Scientist: The target is the tRNA threonylcarbamoyladenosine biosynthesis protein TsaE from Fibrobacter sp.

Target sequence: MQLYTSSVAQTRQAGARLAKTAKAGDVYILDGDLGTGKTEFVRGFTDSLGGNATVRSPSFSILNIYQTGCIDVYHFDFYRLSDISELEELGFDDYIYGNGVCLIEWGSLFRDYLPPEARTIRFSDRGECQRVLDADFDF

Starting minibinder: SRILFILHKMARKAGKENRKILFKIIMKLGKVKMAGPKKYPEELVEESIKQLRKVGKSAKENGEPVDPEDVEAVIDLLKNQ

Predicted starting complex, target first:
Amino acid sequence: MQLYTSSVAQTRQAGARLAKTAKAGDVYILDGDLGTGKTEFVRGFTDSLGGNATVRSPSFSILNIYQTGCIDVYHFDFYRLSDISELEELGFDDYIYGNGVCLIEWGSLFRDYLPPEARTIRFSDRGECQRVLDADFDF
Amino acid sequence: SRILFILHKMARKAGKENRKILFKIIMKLGKVKMAGPKKYPEELVEESIKQLRKVGKSAKENGEPVDPEDVEAVIDLLKNQ
Repeated sequence: MQLYTSSVAQTRQAGARLAKTAKAGDVYILDGDLGTGKTEFVRGFTDSLGGNATVRSPSFSILNIYQTGCIDVYHFDFYRLSDISELEELGFDDYIYGNGVCLIEWGSLFRDYLPPEARTIRFSDRGECQRVLDADFDF
Repeated sequence: SRILFILHKMARKAGKENRKILFKIIMKLGKVKMAGPKKYPEELVEESIKQLRKVGKSAKENGEPVDPEDVEAVIDLLKNQ
């Protein structure tokens, strides 16, 4: 499905919409260039579950964990990942097979290491402050 | 791939020790698949089968809900690549 967003608030609202149907163990891949709204989507998602953490892209730490009081959010960014062994050091299997929800910016870079049921949302810039979210599933 | 699909299914059901073994297999096989054409080296196949048999035995002994048919399916797929 495709969603069009024309503001930060609408992109956060799309994240909140997904959060209402998300289940423990879900893995979501968020692909798209810098500035297309991936992190704002994660913020809306996390806020909808009751989290009050400051959400920012974990481009250097690879992983941020947001406790929500409901389903915890495991926020990954694979953009700077140079070798898959870095995920082993983090205990990545504890997260993708755990009871939280994984939101993985640039997850397609390492698609074969992710569960095949992982779902993808592609973010693109349409211009005029508009973004397109192209999901391989409906939410 | 069918092999990676079943391995992930097993890893979701395994206890922590067996899950880490299964995930290491996933990482090694995924690395070969990302590098290009799909044939796994025989040495990697042999080691993966050895570890899968250990996982199947350990899961049964520990009462972990890993399906023995999934273990045999992955072994067969690896042998018949």

Colleague: The structures and every effect on binding come from a computer model's assessment of the interface, not from measurement.

Scientist: What does M27I/K33Y do to the starting binder?

Colleague: Predicted affinity falls sharply, and the model cannot place the binder reliably. Both positions lie in the binder's second helix, where M27 rests against target E88 and Y113, and K33 forms a salt bridge with target D112. Isoleucine keeps position 27 hydrophobic, whereas tyrosine removes the charge at 33. That lost pairing is a plausible cause, though the mutations arrive together. The starting design remains the parent.

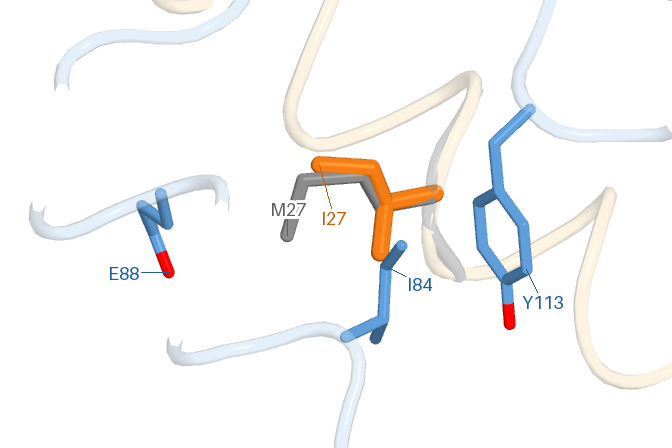
M27I overlaid on the parent's pose near target I84, E88 and Y113, with the old side chain gray, the new one orange and target residues blue. Dashes in these pictures mark polar contacts in a single prediction; the text goes by what most predictions agree on, which may be fewer bonds.

Scientist: How does R12D/K31T fare?

Colleague: Computed binding drops steeply, leaving no trustworthy pose. In the parent, R12 on the first helix lies against target Y97 and pairs with E117. Aspartate is much shorter and would bring a negative charge toward that glutamate. Binder K31 hydrogen-bonds to target Y113 through its backbone, which threonine could also do, so I suspect R12D more. Neither is kept.

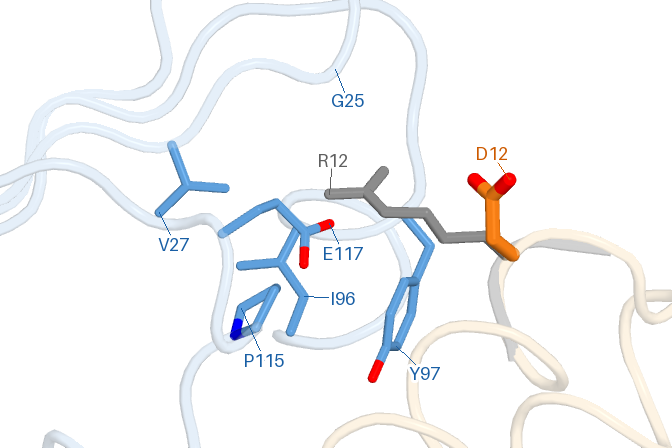
R12D overlaid on the parent's pose, with target I96, Y97 and E117.

Scientist: And R19L/M27K?

Colleague: Predicted affinity falls a long way, and the binder's position becomes uncertain. R19, in the second helix, forms salt bridges with target D93 and D94 while leaning on Y97. Leucine cannot pair with those acids. Lysine at 27 might suit target E88, but it also puts a charge where methionine meets the Y113 ring. Either change could be costly, and the parent stays.

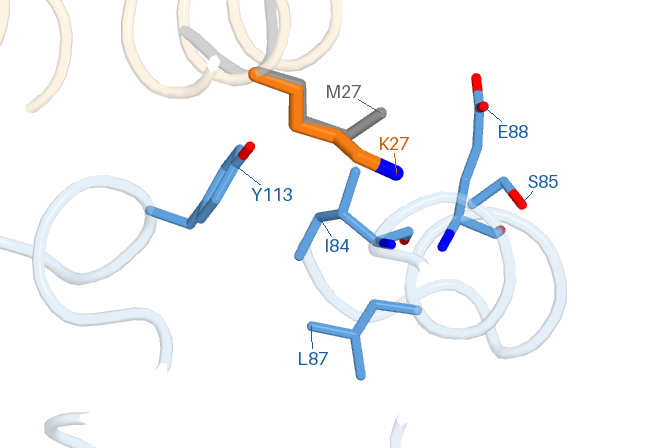
M27K overlaid on the parent's pose, with target I84, E88 and Y113.

Scientist: What about F5N by itself?

Colleague: Computed binding goes up, making this the new parent. Position 5, in the first helix, touches target P116 as either phenylalanine or asparagine. The gains appear nearby: binder H8 now contacts target Y113, and R12 hydrogen-bonds to the backbone of target I96. Perhaps the smaller side chain lets the helix settle more favorably.

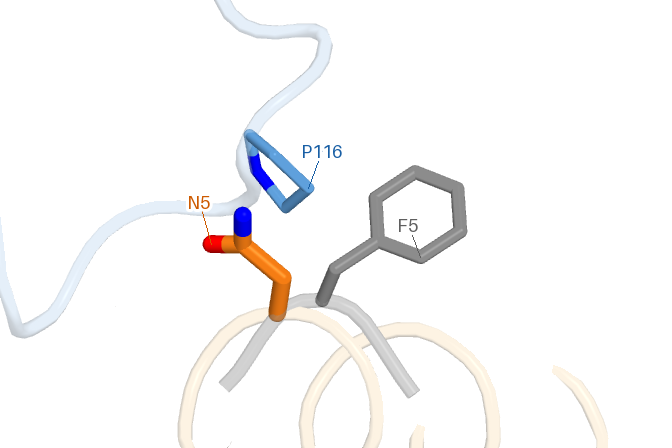
F5N beside target P116.

Scientist: Where does I21V/G56A take us?

Colleague: Predicted affinity is essentially unchanged. Binder positions 21 and 56, in the second and third helices, make no lasting contact with the target before or after. Alanine generally suits a helix better than glycine, but no benefit shows here, so the parent is retained.

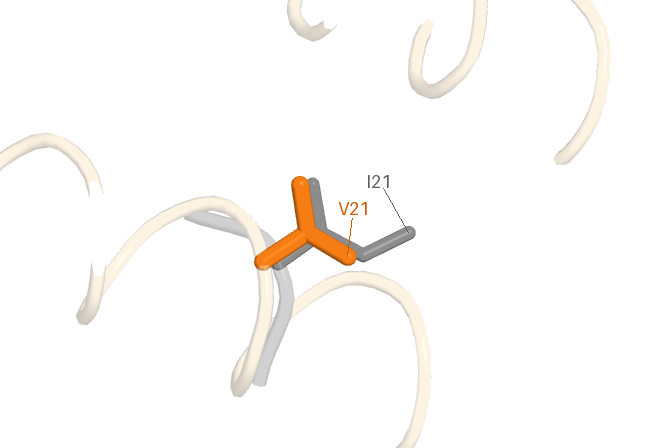
I21V, with no target residue close enough to draw.

Scientist: What happens with R12N/R19H/F23N?

Colleague: Computed binding goes down heavily, with no dependable pose. All of these binder residues touch target Y97 in the parent. The arginines also reach target E117, D93 and D94, while F23 covers F92, D93 and I96. The replacements give up both positive charge and a broad hydrophobic surface. That probably strips too much from this patch, although the blame cannot be divided. The variant is dropped.

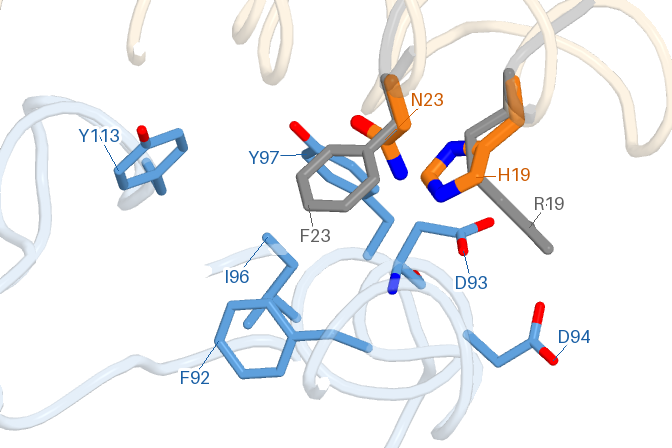
F23N and R19H overlaid on the parent's pose, with target F92, D93, D94, I96 and Y97.

Scientist: How about K31E/K33F?

Colleague: Predicted affinity falls, so the parent holds. E31 preserves the backbone hydrogen bond to target Y113, and F33 still touches D112, but binder F23 loses contact with target I96. Charge offers a possible explanation: both lysines disappear, and a glutamate arrives, near the target's acidic D83 and D112.

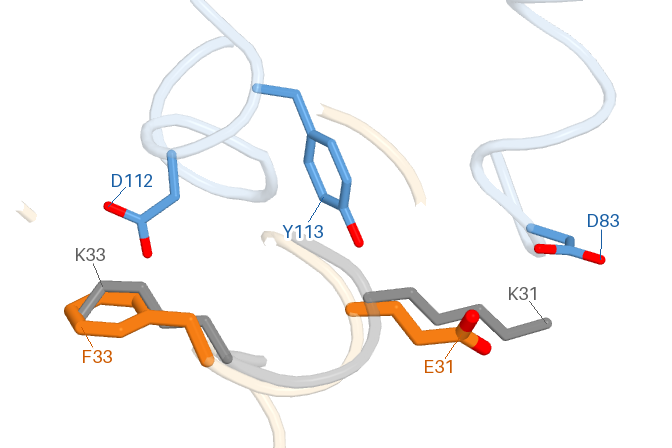
K31E and K33F with target D83, D112 and Y113.

Scientist: What comes of M27L/K28R?

Colleague: Computed binding stays about level. Leucine sits against target I84, E88 and Y113, just as methionine does in the parent, so it seems a fair hydrophobic substitute. Binder position 28 has no steady target contact as either basic residue. Binder H8 loses its contact with Y113 at no evident cost. We keep the parent.

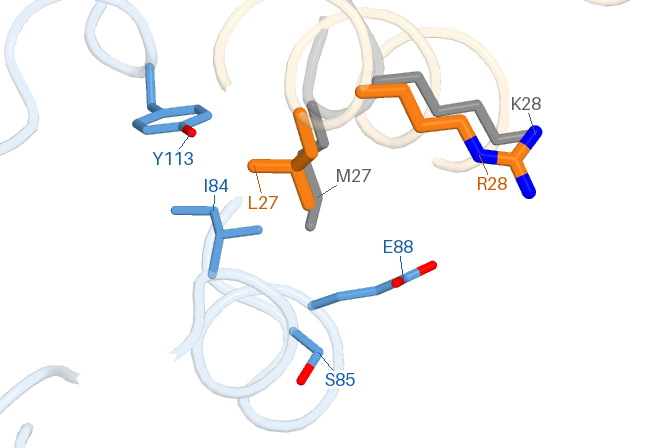
M27L and K28R with target I84, S85, E88 and Y113.

Scientist: And R2I/M27L/M34E?

Colleague: Predicted affinity rises, and all of these carry forward. Binder M34, in the second helix, touches target F110 and Y113. Glutamate gives up F110 but stays against Y113 and adds a hydrogen bond to it. Binder I26 also comes onto that tyrosine, while F23 loses target I96. L27 keeps the same neighbors, and position 2 stays off the target. Closer engagement of Y113 may explain the gain, but no single mutation can be credited.

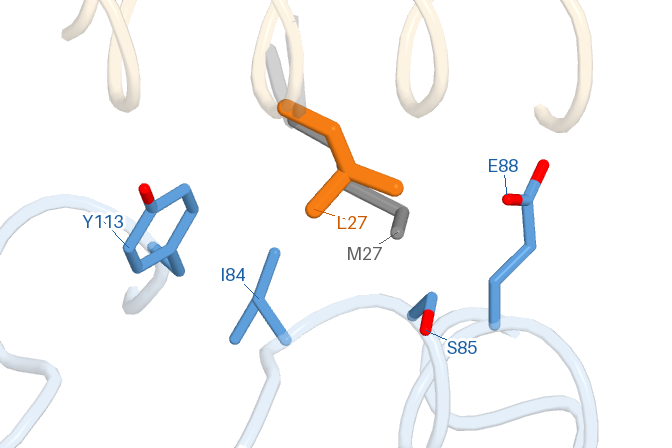
M27L with target I84, S85, E88 and Y113.

Scientist: What is the result of R12Y/G30N?

Colleague: Computed binding goes down. Tyrosine at 12 touches target Y97 and P115 but loses arginine's salt bridge to E117 and its hydrogen bonds to the backbone of G25 and I96. In the second helix, N30 gains a hydrogen bond to the backbone of target D112 and contacts Y113, which glycine only grazes. Meanwhile, binder H8 loses its hold on target Y113 and L114. The new contacts apparently fail to repay those losses, and the parent stands.

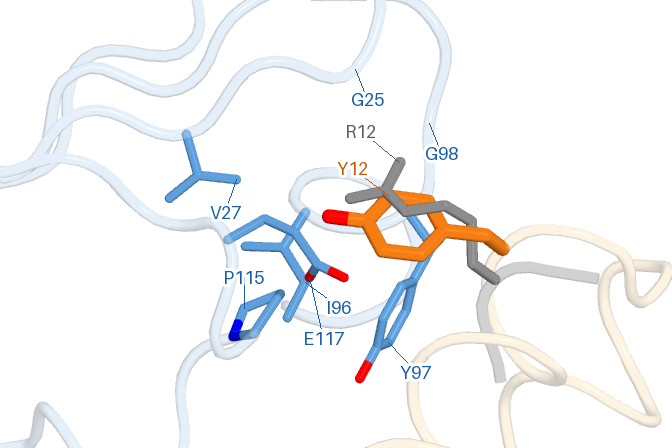
R12Y with target G25, I96, Y97, P115 and E117.

Scientist: How does K13E/L27M/E34M compare?

Colleague: Predicted affinity falls, and the variant is set aside. M27 touches the same target residues as leucine. M34 remains against target Y113 without the hydrogen bond, and binder I26 loses that ring. K13E, in the first helix, has no steady target contact but makes the binder less positive toward an acidic site. Either the altered Y113 contacts or the charge could matter.

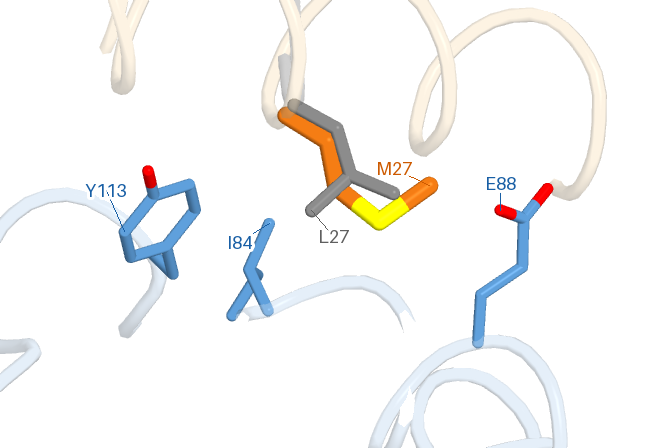
L27M with target I84, E88 and Y113.

Scientist: What does A11G/E34P give?

Colleague: There is no clear change in computed binding, so the parent continues. Glycine at 11 barely brushes target Y97, where alanine rests against it, and P34 no longer holds Y113. Binder H8 also loses Y113, and R19 and K20 lose their salt bridges to target D93. In return, R19 hydrogen-bonds to the Y97 backbone and F23 regains I96. These shifts may offset one another, suggesting that E34's hydrogen bond is dispensable.

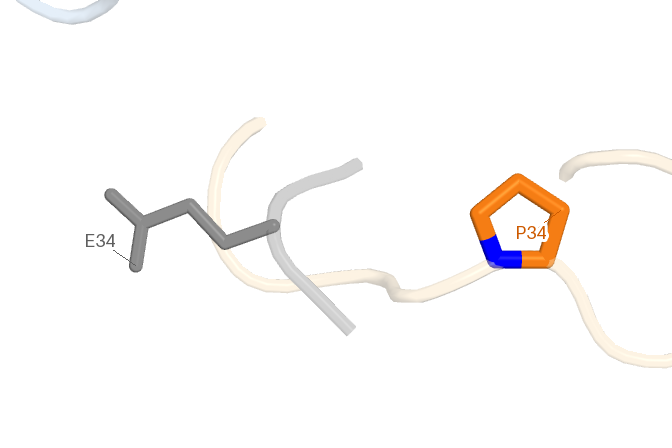
E34P with the old binder overlaid on the new pose and no target residue close enough to draw.

Scientist: And H8Y/K16E?

Colleague: Predicted affinity plunges, and no convincing pose remains. Binder H8 nestles against the target loop from Y113 to P116, hydrogen-bonding to Y97 and the L114 backbone. Tyrosine is larger and probably cannot reproduce that geometry. Binder K16 only skims target D94, but a glutamate there could repel it. Neither mutation is retained.

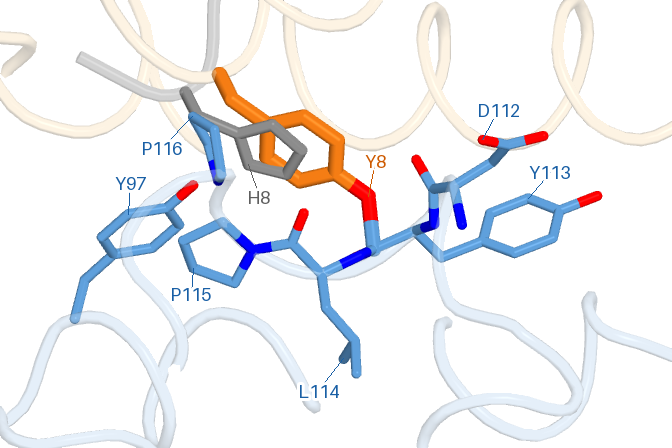
H8Y with target Y97 and the stretch from D112 to P116.

Scientist: What about H8N/L27F/K33E?

Colleague: Computed binding goes far down, and the placement is unreliable. Asparagine at 8 can hydrogen-bond but lacks histidine's ring for lying against the target loop. Phenylalanine at 27 may crowd target I84, E88 and Y113, and glutamate at 33 replaces a salt bridge to D112 with like charges. Each is a reasonable suspect. The parent is unchanged.

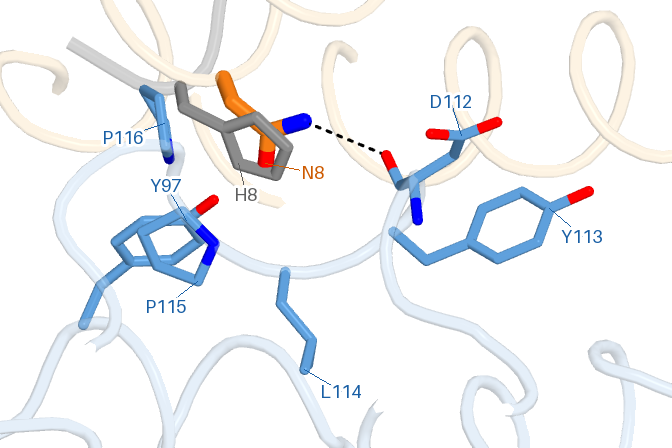
H8N with target Y97 and the stretch from D112 to P116.

Scientist: What does L27M do alone?

Colleague: Predicted affinity holds steady, and L27 stays. Both side chains contact target I84, E88 and Y113, so they look interchangeable here. This step also suggests that the decline with K13E/L27M/E34M comes from K13E, E34M or their combination.

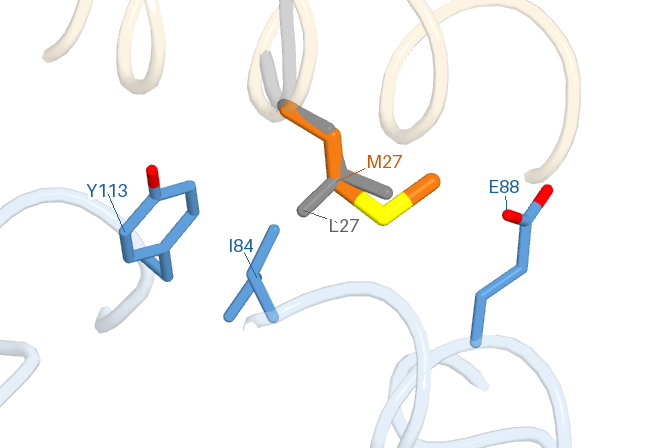
L27M beside target I84, E88 and Y113.

Scientist: How does L27I/L77E turn out?

Colleague: Computed binding goes up, giving a new parent. I27 keeps the contacts with target I84, E88 and Y113, position 77 in the fourth helix stays off the target, and binder K20 actually loses its salt bridges to D93 and D94. The contacts do not explain the gain. Still, isoleucine is evidently acceptable at 27, which points toward K33Y in the first step, albeit in a different parent.

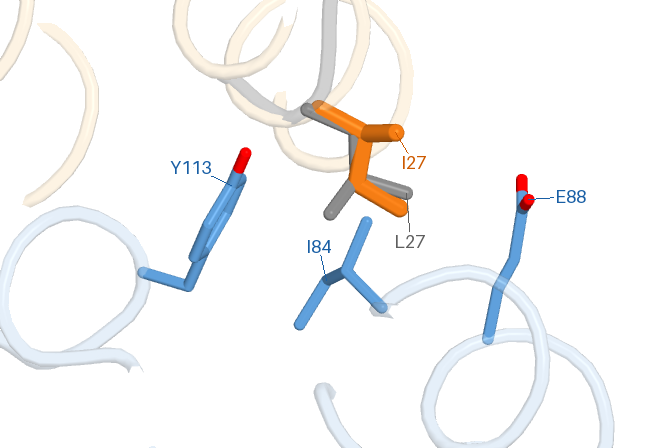
L27I with target I84, E88 and Y113.

Scientist: And K20H/F23Y?

Colleague: Predicted affinity rises, and both mutations are kept. In the second helix, K20 hardly reaches target D93, whereas H20 hydrogen-bonds to it. Y23 preserves phenylalanine's contacts with target F92, D93 and Y97, adds I96, and hydrogen-bonds to the Y113 backbone. Binder R12 also settles against Y97. Tyrosine seems well suited, since its ring covers the hydrophobic patch while its hydroxyl finds a polar partner, but H20 may share the credit.

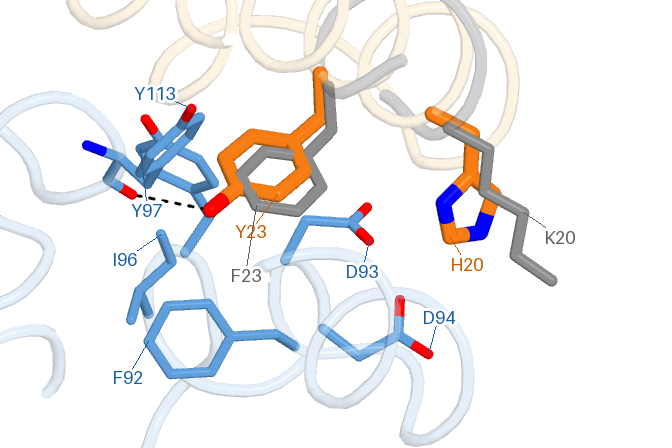
F23Y and K20H with target F92, D93, I96, Y97 and Y113.

Scientist: Which design is best overall?

Colleague: This last one, which carries R2I/F5N/K20H/F23Y/M27I/M34E/L77E. Its interface is confidently modelled, and its predicted affinity is far above that of the start.

Final sequence: SIILNILHKMARKAGKENRHILYKIIIKLGKVKEAGPKKYPEELVEESIKQLRKVGKSAKENGEPVDPEDVEAVIDELKNQ

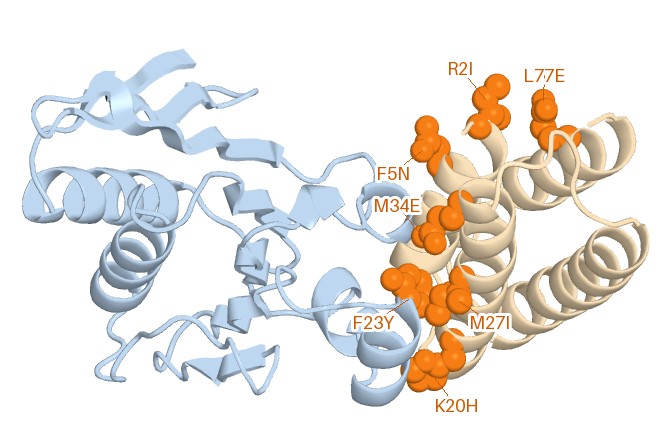
The whole final complex, with the target pale blue, the binder pale orange and side chains that differ from the start as orange spheres.

Scientist: So what does this target want from a binder?

Colleague: The predictions favor hydrophobic contact around target Y97 and Y113, bordered by positive charges that meet the target's acids. On the binder's first helix, that means histidine at 8 for the Y113 to P116 loop, arginine at 12 for E117 and the I96 backbone, and asparagine rather than phenylalanine at 5.

On the second helix, they favor R19 for target D93 and D94, and an aromatic residue at 23, with tyrosine alongside H20 doing best. Position 27 suits a medium-sized hydrophobic side chain: isoleucine, leucine or methionine. K31 and K33 pair with target D83 and D112 in the final model. I26, the G30 backbone and E34 gather around Y113, though 34 appears more forgiving.

The predictions argue against replacing H8, R12, R19 or K33, putting lysine or phenylalanine at 27, and placing acids opposite the target's own. Those warnings all come from combined mutations, so each individual one remains an inference.